A nanobody against an archaeal Lrp/AsnC ligand binding domain

This site offers a binder hydrophobic side chains along β-strands, flanked by loops with exposed backbone groups. The chemical problem is to cover the greasy surface without stranding those polar groups. The target is an Lrp/AsnC ligand binding domain-containing protein from a Marine Group I thaumarchaeote.

Target sequence: MNISYVLISCEVGAEKSILAELKSLESVKEVSGLFGGYDIIVKLEAMSEEEIKDIVVSKIRNLKKIRTIVVLTVKETQ

Starting nanobody: QVQLVETGGGLVQAGGSLRLSCAASGNIFSINVMGWFRQAPGKQRELVAAIFTVGTIFYADSVKGRFTISRDNTKGSVYLQMNSLKPEDTAVYYCAAFIERGIGDTDDYWGRGTQVTVSS

Modelled complex:
Amino acid sequence: MNISYVLISCEVGAEKSILAELKSLESVKEVSGLFGGYDIIVKLEAMSEEEIKDIVVSKIRNLKKIRTIVVLTVKETQ
Amino acid sequence: QVQLVETGGGLVQAGGSLRLSCAASGNIFSINVMGWFRQAPGKQRELVAAIFTVGTIFYADSVKGRFTISRDNTKGSVYLQMNSLKPEDTAVYYCAAFIERGIGDTDDYWGRGTQVTVSS
């Protein structure tokens, strides 16, 4: 299993709708709110790094009112 | 390019404290996020705490209230104060730095890790 943490900043007021969309994704294991320059952190778990990239590009990045996304990839080998 | 060096690990009794330090060098002013990950034997590496240039701080639920992450803005150094340590905190702790290049496109840099062992 591959894990990444995705940090999202969004337009003011969009947090609830984005959280709802994120919670509907099977690969999303944890979702939490943040304060500061980012609004949401998501833990993704999938079978491969390629699948995680697909989820970010095709399902998360295309949500309305997203401003920025940072992906923290967890490396399992060093 | 960024190089990261962790210090401050060691052996401590349960209930004790440790302070981890991460010294960053190289292209340190481009770093967007610095943080601490840990990996216990037989477990996946997990995010413990992160601090962002834009002011956001994240803690894993298992460490909230016990660990504090901080940053020295002048040196690019990051610290993890670990209080009330438990045997389950035993792991190799890795410092990591992330540079955002575009939406969803991030470069990552890792230290070699420092061992933290908490005895009962």
């Amino acid at each position: 299993m591959n894990i990444s943490y995705v940090l999202i900043s969004c337009e003011v007021g969009a947090e609830k709708s984005i959280l709802a969309e994120l919670k509907s994704l099977e690969s999303v294991k944890e979702v939490s709110g943040l304060f500061g320059g980012y609004d949401i952190i998501v833990k993704l778990e999938a079978m491969s790094e390629e699948e995680i990239k697909d989820i970010v590009v095709s399902k998360i990045r295309n949500l309305k009112k997203i401003r920025t996304i940072v992906v923290l990839t967890v490396k399992e080998t060093q | 390019q960024v190089q990261l060096v962790e210090t401050g690990g060691g052996l401590v009794q349960a209930g004790g404290s440790l302070r981890l330090s991460c010294a960053a060098s190289g292209n340190i002013f481009s770093i967007n996020v610095m943080g601490w990950f840990r990996q216990a034997p037989g477990k996946q590496r997990e995010l413990v705490a992160a601090i962002f240039t834009v002011g956001t701080i994240f803690y894993a639920d298992s460490v909230k209230g016990r660990f504090t992450i901080s940053r020295d803005n002048t040196k690019g150094s990051v610290y993890l104060q670990m209080n009330s340590l438990k045997p389950e905190d035993t792991a190799v702790y890795y410092c990591a730095a992330f540079i955002e290049r575009g939406i969803g496109d991030t470069d990552d840099y890792w230290g070699r890790g420092t061992q933290v062992t908490v005895s009962s």

Numbering is sequential along each chain, with no antibody scheme. The structures, and each call on whether binding rises, falls or holds, are computed rather than measured. Each round edits the parent, meaning the best design so far, and only an improvement replaces it.

Round 1 makes F58I in CDR2, and predicted binding is about unchanged from the parent. The phenylalanine rests on target L34 and I41. Isoleucine keeps both and reaches target L7, while binder T56 slips off L34, apparently an even trade.

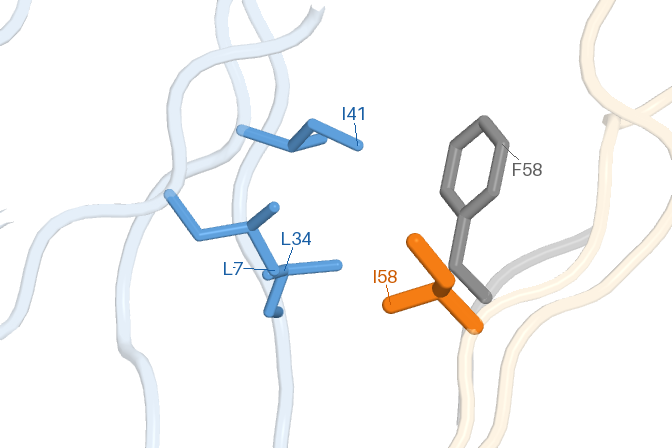
F58I near target L7, L34 and I41, with the old side chain gray, the new one orange and target residues blue. In every panel, a dashed line is a polar contact in that particular model; the text counts only contacts that most of the models share.

Round 2 pairs F52I in CDR2 with G102T in CDR3, and modelled affinity stays level. Isoleucine covers target L7 and Y38 as the ring does, and position 102 only grazes target I69 either way. Binder V33 gains target L7, while framework L47 loses its backbone hydrogen bond to target Y5.

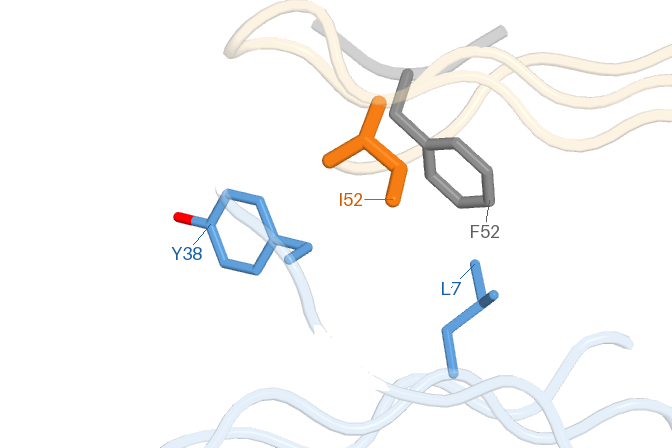
F52I beside target L7 and Y38.

In round 3, T106K in CDR3 sharply lowers predicted binding. The threonine hydrogen-bonds to the backbone of target V71, whereas the lysine variant finds no reliable docking arrangement. A long, charged chain probably cannot replace a short hydroxyl-bearing one against this strand.

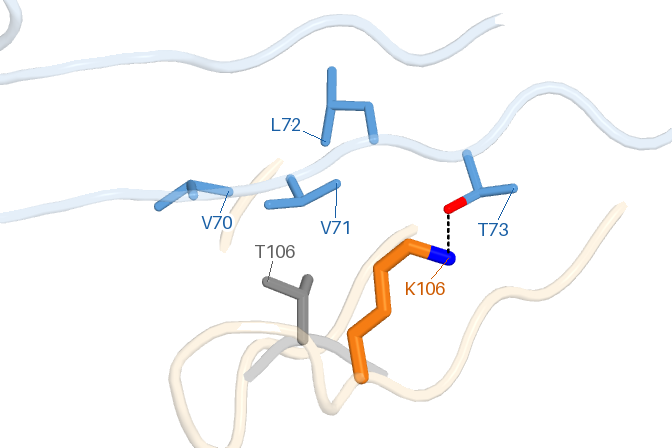
T106K near target V70, V71, L72 and T73.

Round 4 brings F98S in CDR3, which badly hurts computed binding. The parent's ring lies against target L72, and with serine the complex cannot be placed with confidence. Losing that hydrophobic cover is the likely cause.

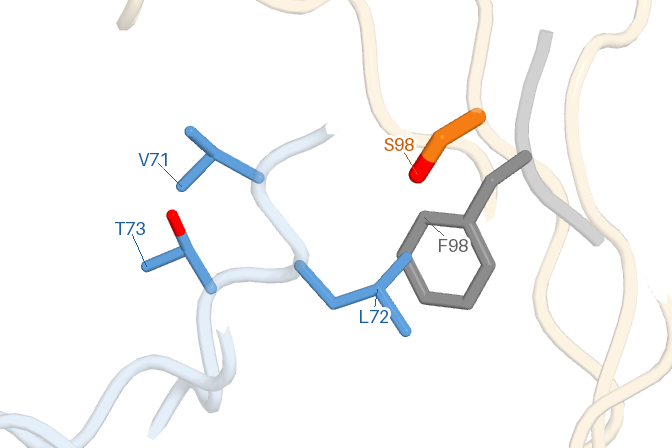
F98S near target V71, L72 and T73.

Round 5 makes F52M, and the prediction is essentially unchanged. Methionine takes over the contacts with target L7 and Y38, though the framework loosens at target I3 and Y5. Position 52 does not seem to need a ring.

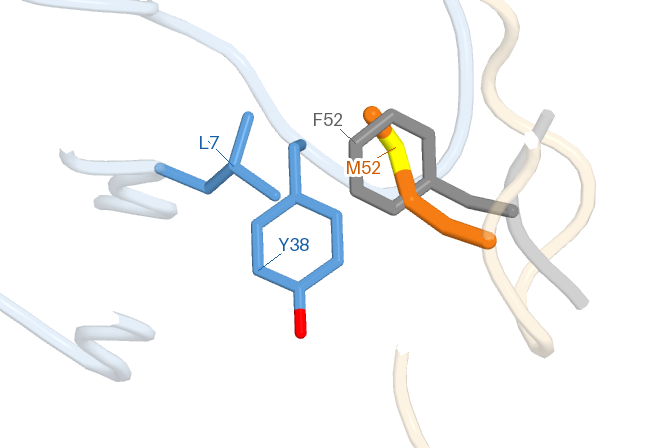
F52M beside target L7 and Y38.

For round 6's F98Y variant, predicted affinity rises. Tyrosine keeps the packing on target L72, extends it to T73 and hydrogen-bonds to the T73 backbone. The added hydroxyl plausibly anchors the ring, although neighboring contacts also shift, with binder R45 gaining target K75 and E76. This design becomes the parent.

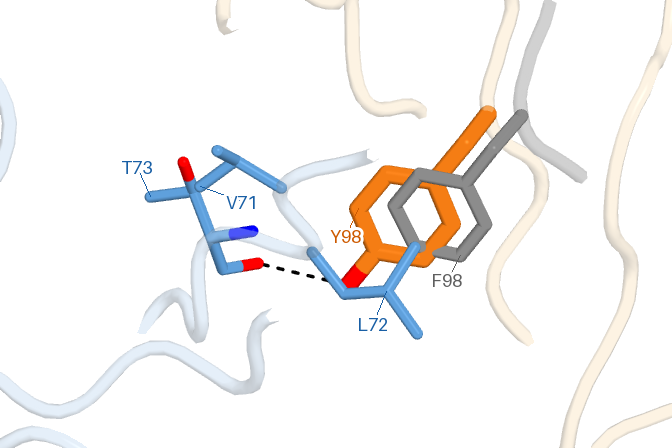
F98Y near target V71, L72 and T73.

In round 7, Y98L lowers modelled binding steeply. Leucine has neither the ring that covers target L72 and T73 nor the hydroxyl, and no dependable complex emerges. Hydrophobicity alone appears insufficient here.

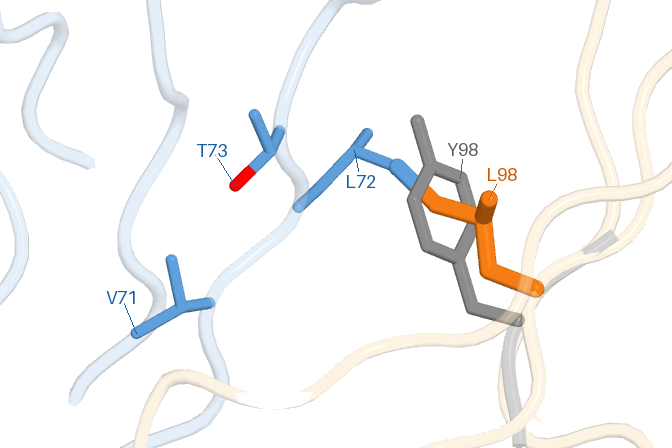
Y98L near target V71, L72 and T73.

Round 8 combines T56R in CDR2 with Y98A, and the pair greatly hurts predicted binding. Arginine forms a salt bridge with target D39 but gives up threonine's hydrogen bonds to the backbone of target G37 and Y38. Alanine still touches target L72 but loses T73, and the whole binder shifts. Either edit could be responsible, and the salt bridge does not rescue them.

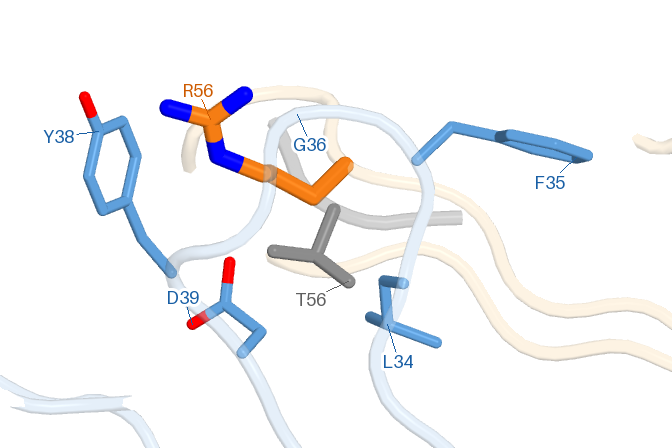
T56R near target L34, F35, G36, Y38 and D39, with the old binder laid onto the new pose.

Round 9 joins F58Y with D105Y in CDR3, and computed binding improves. Y58 keeps the packing on target L34 and I41, while position 105 only brushes target K53 before and after. Nearby, binder T56 regains target L34, and binder G104 gains a backbone hydrogen bond with target V71. Neither tyrosine can be credited alone, and both pass into the new parent.

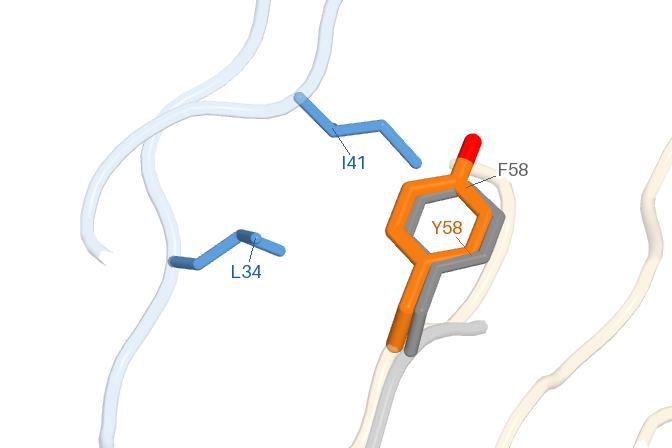
F58Y beside target L34 and I41.

For round 10's variant, T56N with E100P in CDR3, predicted affinity falls a long way. Asparagine bonds to the backbone of target F35 and touches G36, abandoning threonine's bonds to G37 and Y38 and its packing on L34 and Y38. Proline settles on target V70, which the glutamate only skims in this parent. The lost threonine contacts may matter, but so may proline's constraint on the loop.

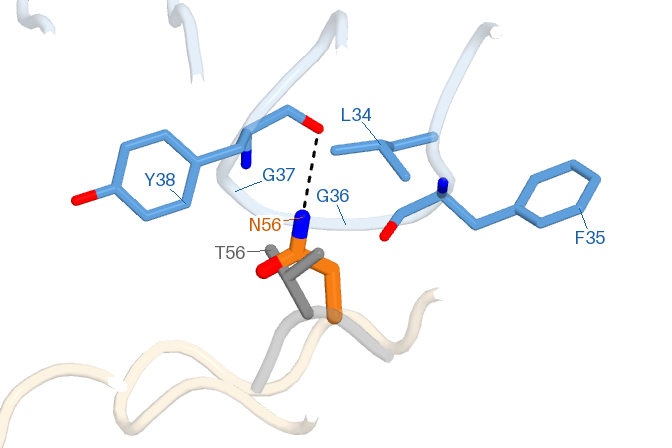
T56N near target L34, F35, G36, G37 and Y38.

In round 11, Y58W strongly lowers expected binding. Tryptophan still meets target L34 and I41, though binder G104 loses its bond to target V71. The larger ring may fit poorly, but the contacts do not account for so large a drop.

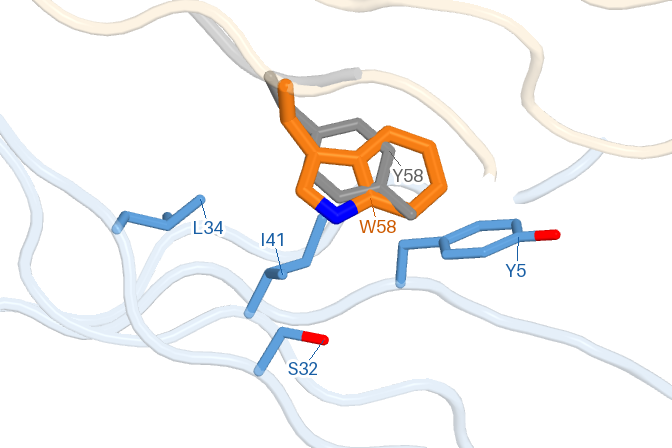
Y58W near target Y5, S32, L34 and I41.

Round 12 makes V33W in CDR1, which hurts modelled binding. Both side chains contact target L72, so the extra bulk adds no new partner. Crowding is possible, though the contacts show no cause.

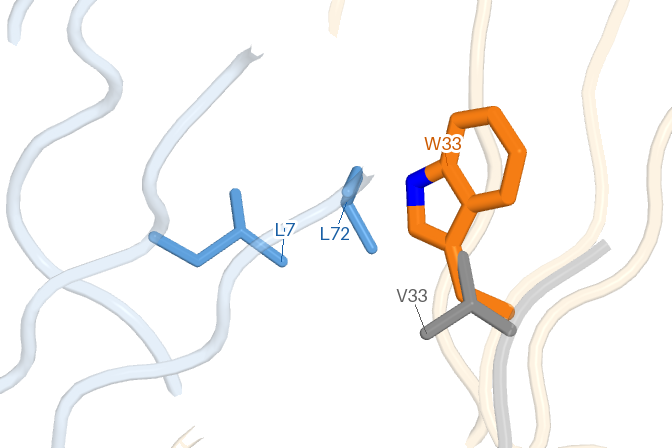
V33W beside target L7 and L72.

Round 13 makes Y58M, and predicted binding is much weakened. Methionine retains target L34 and I41 and adds L7, while binder T56 loses its bond to the target Y38 backbone. Isoleucine makes the same contacts harmlessly in round 1, on an earlier parent, so methionine's flexibility may matter more than the missing ring.

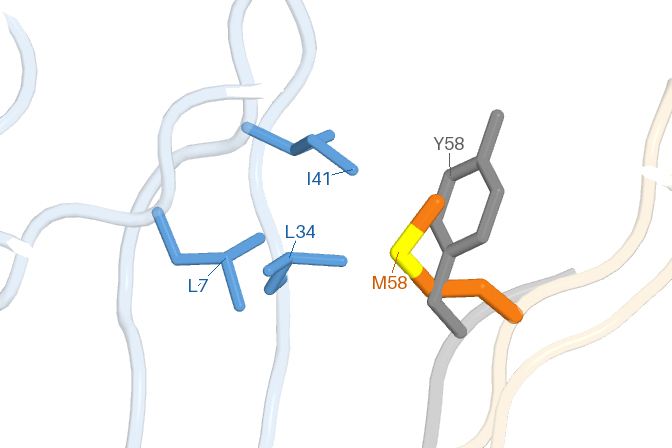
Y58M near target L7, L34 and I41.

For round 14's variant, V54I with I57V in CDR2, computed affinity falls sharply. Valine 54 sits on target G37 and Y38, whereas isoleucine keeps only G37. Position 57 stays peripheral, its faint contact moving from target F35 to L34, and the bond from binder G104 to target V71 disappears. The cost cannot be assigned to either edit.

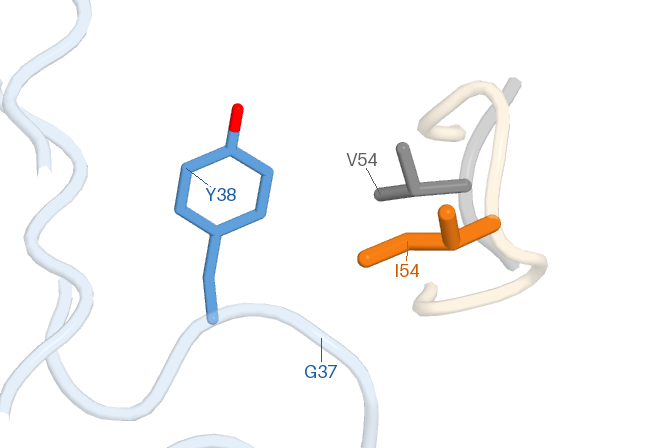
V54I beside target G37 and Y38.

In round 15, G104Y in CDR3 keeps predicted binding steady. Glycine's backbone bond with target V71 gives way to tyrosine packing on target V57, R61 and I69. The newly covered surface seems to repay the lost bond and no more.

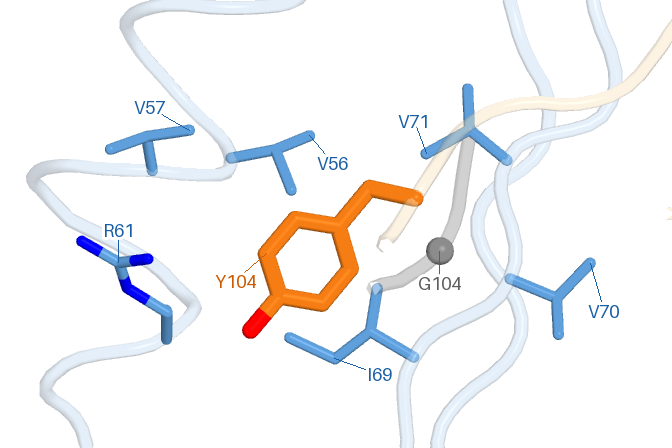
G104Y near target V56, V57, R61, I69, V70 and V71.

Round 16 brings F52K, which hurts computed binding. Lysine keeps target L7 and forms a salt bridge with D39 but leaves Y38. Binder V54 also loses Y38, and binder T56 trades its backbone bond at target G37 for contact with D39. The charge may draw CDR2 out of its seat.

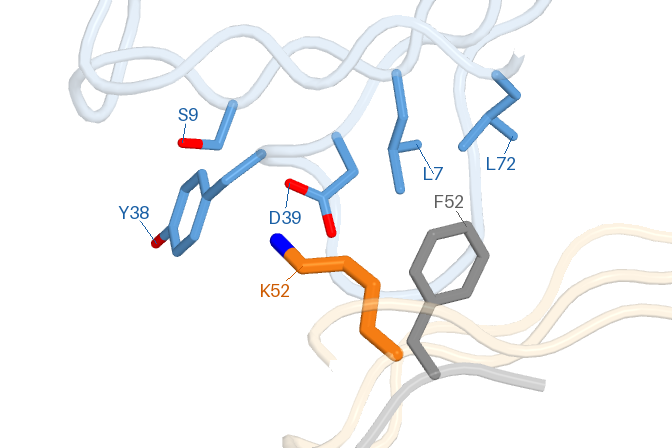
F52K near target L7, S9, Y38, D39 and L72.

Round 17 makes F52S, and predicted binding improves. Serine touches target Y38 and leaves L7, which binder V33 picks up. Binder V54 gains a backbone hydrogen bond with target G37, and binder I103 packs against target I69, although the backbone bonds to target Y5 and V71 from binder L47 and G104 go. A small, uncharged residue may let CDR2 settle closer. This design becomes the parent.

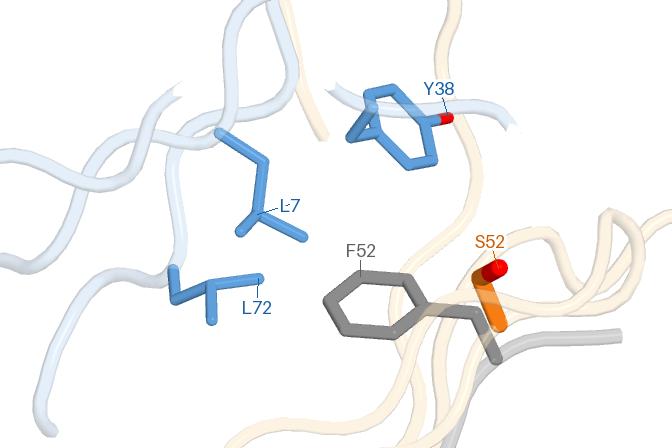
F52S near target L7, Y38 and L72.

For round 18's V54F variant, modelled affinity stays about level. Phenylalanine barely reaches target G37, giving up valine's backbone bond there and its packing on G37 and Y38. Binder R45 gains a backbone bond to target E76, but it is unclear whether that compensates. The parent keeps valine.

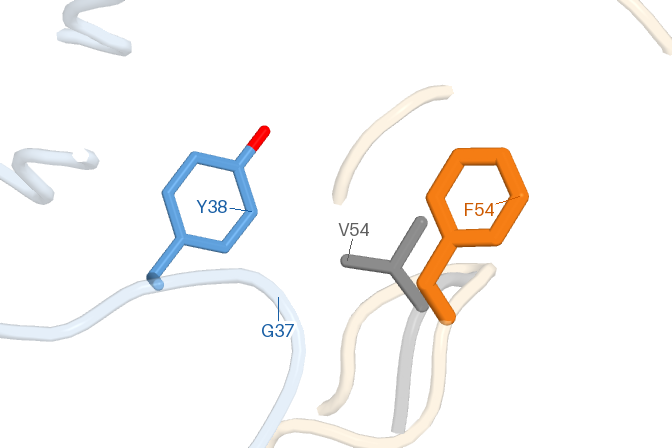
V54F beside target G37 and Y38.

The best design overall comes from round 17 and carries F52S, F58Y, F98Y and D105Y. It is predicted to bind far better than the start, with a confidently modelled interface.

Final nanobody: QVQLVETGGGLVQAGGSLRLSCAASGNIFSINVMGWFRQAPGKQRELVAAISTVGTIYYADSVKGRFTISRDNTKGSVYLQMNSLKPEDTAVYYCAAYIERGIGYTDDYWGRGTQVTVSS

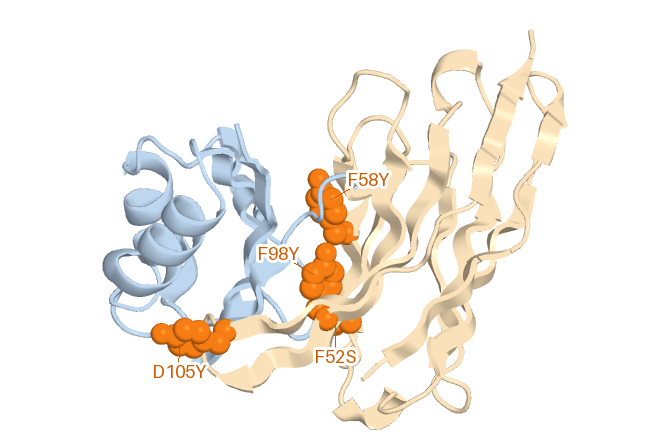
The whole final complex, with the target pale blue, the binder pale orange and the side chains that differ from the start as orange spheres.

For this target, the predictions favor compact hydrophobic cover alongside hydrogen bonds to its backbone. Binder position 98 wants an aromatic ring on target L72, preferably tyrosine, which also bonds to T73. Threonine suits binder 106 against target V71 and binder 56 against the target loop from F35 to Y38, though 56 is never edited alone. At binder 58, over target L34 and I41, the favored tyrosine comes together with Y105, which in the final model rests on target V57 and hydrogen-bonds to R61. Small residues suit binder 52 and 33, with serine beside target Y38 and valine across L7 and L72, while 54 and 104 tolerate a ring without gain. The unedited framework covers target Y5, V74 and K75.

The predictions argue against serine or leucine at binder 98, lysine at 106, tryptophan at 33, and tryptophan or methionine at 58. They also discourage reaching for target D39 with a positive charge, since both designs that form that salt bridge lose a hydrogen bond to the neighboring loop's backbone and are expected to bind more weakly.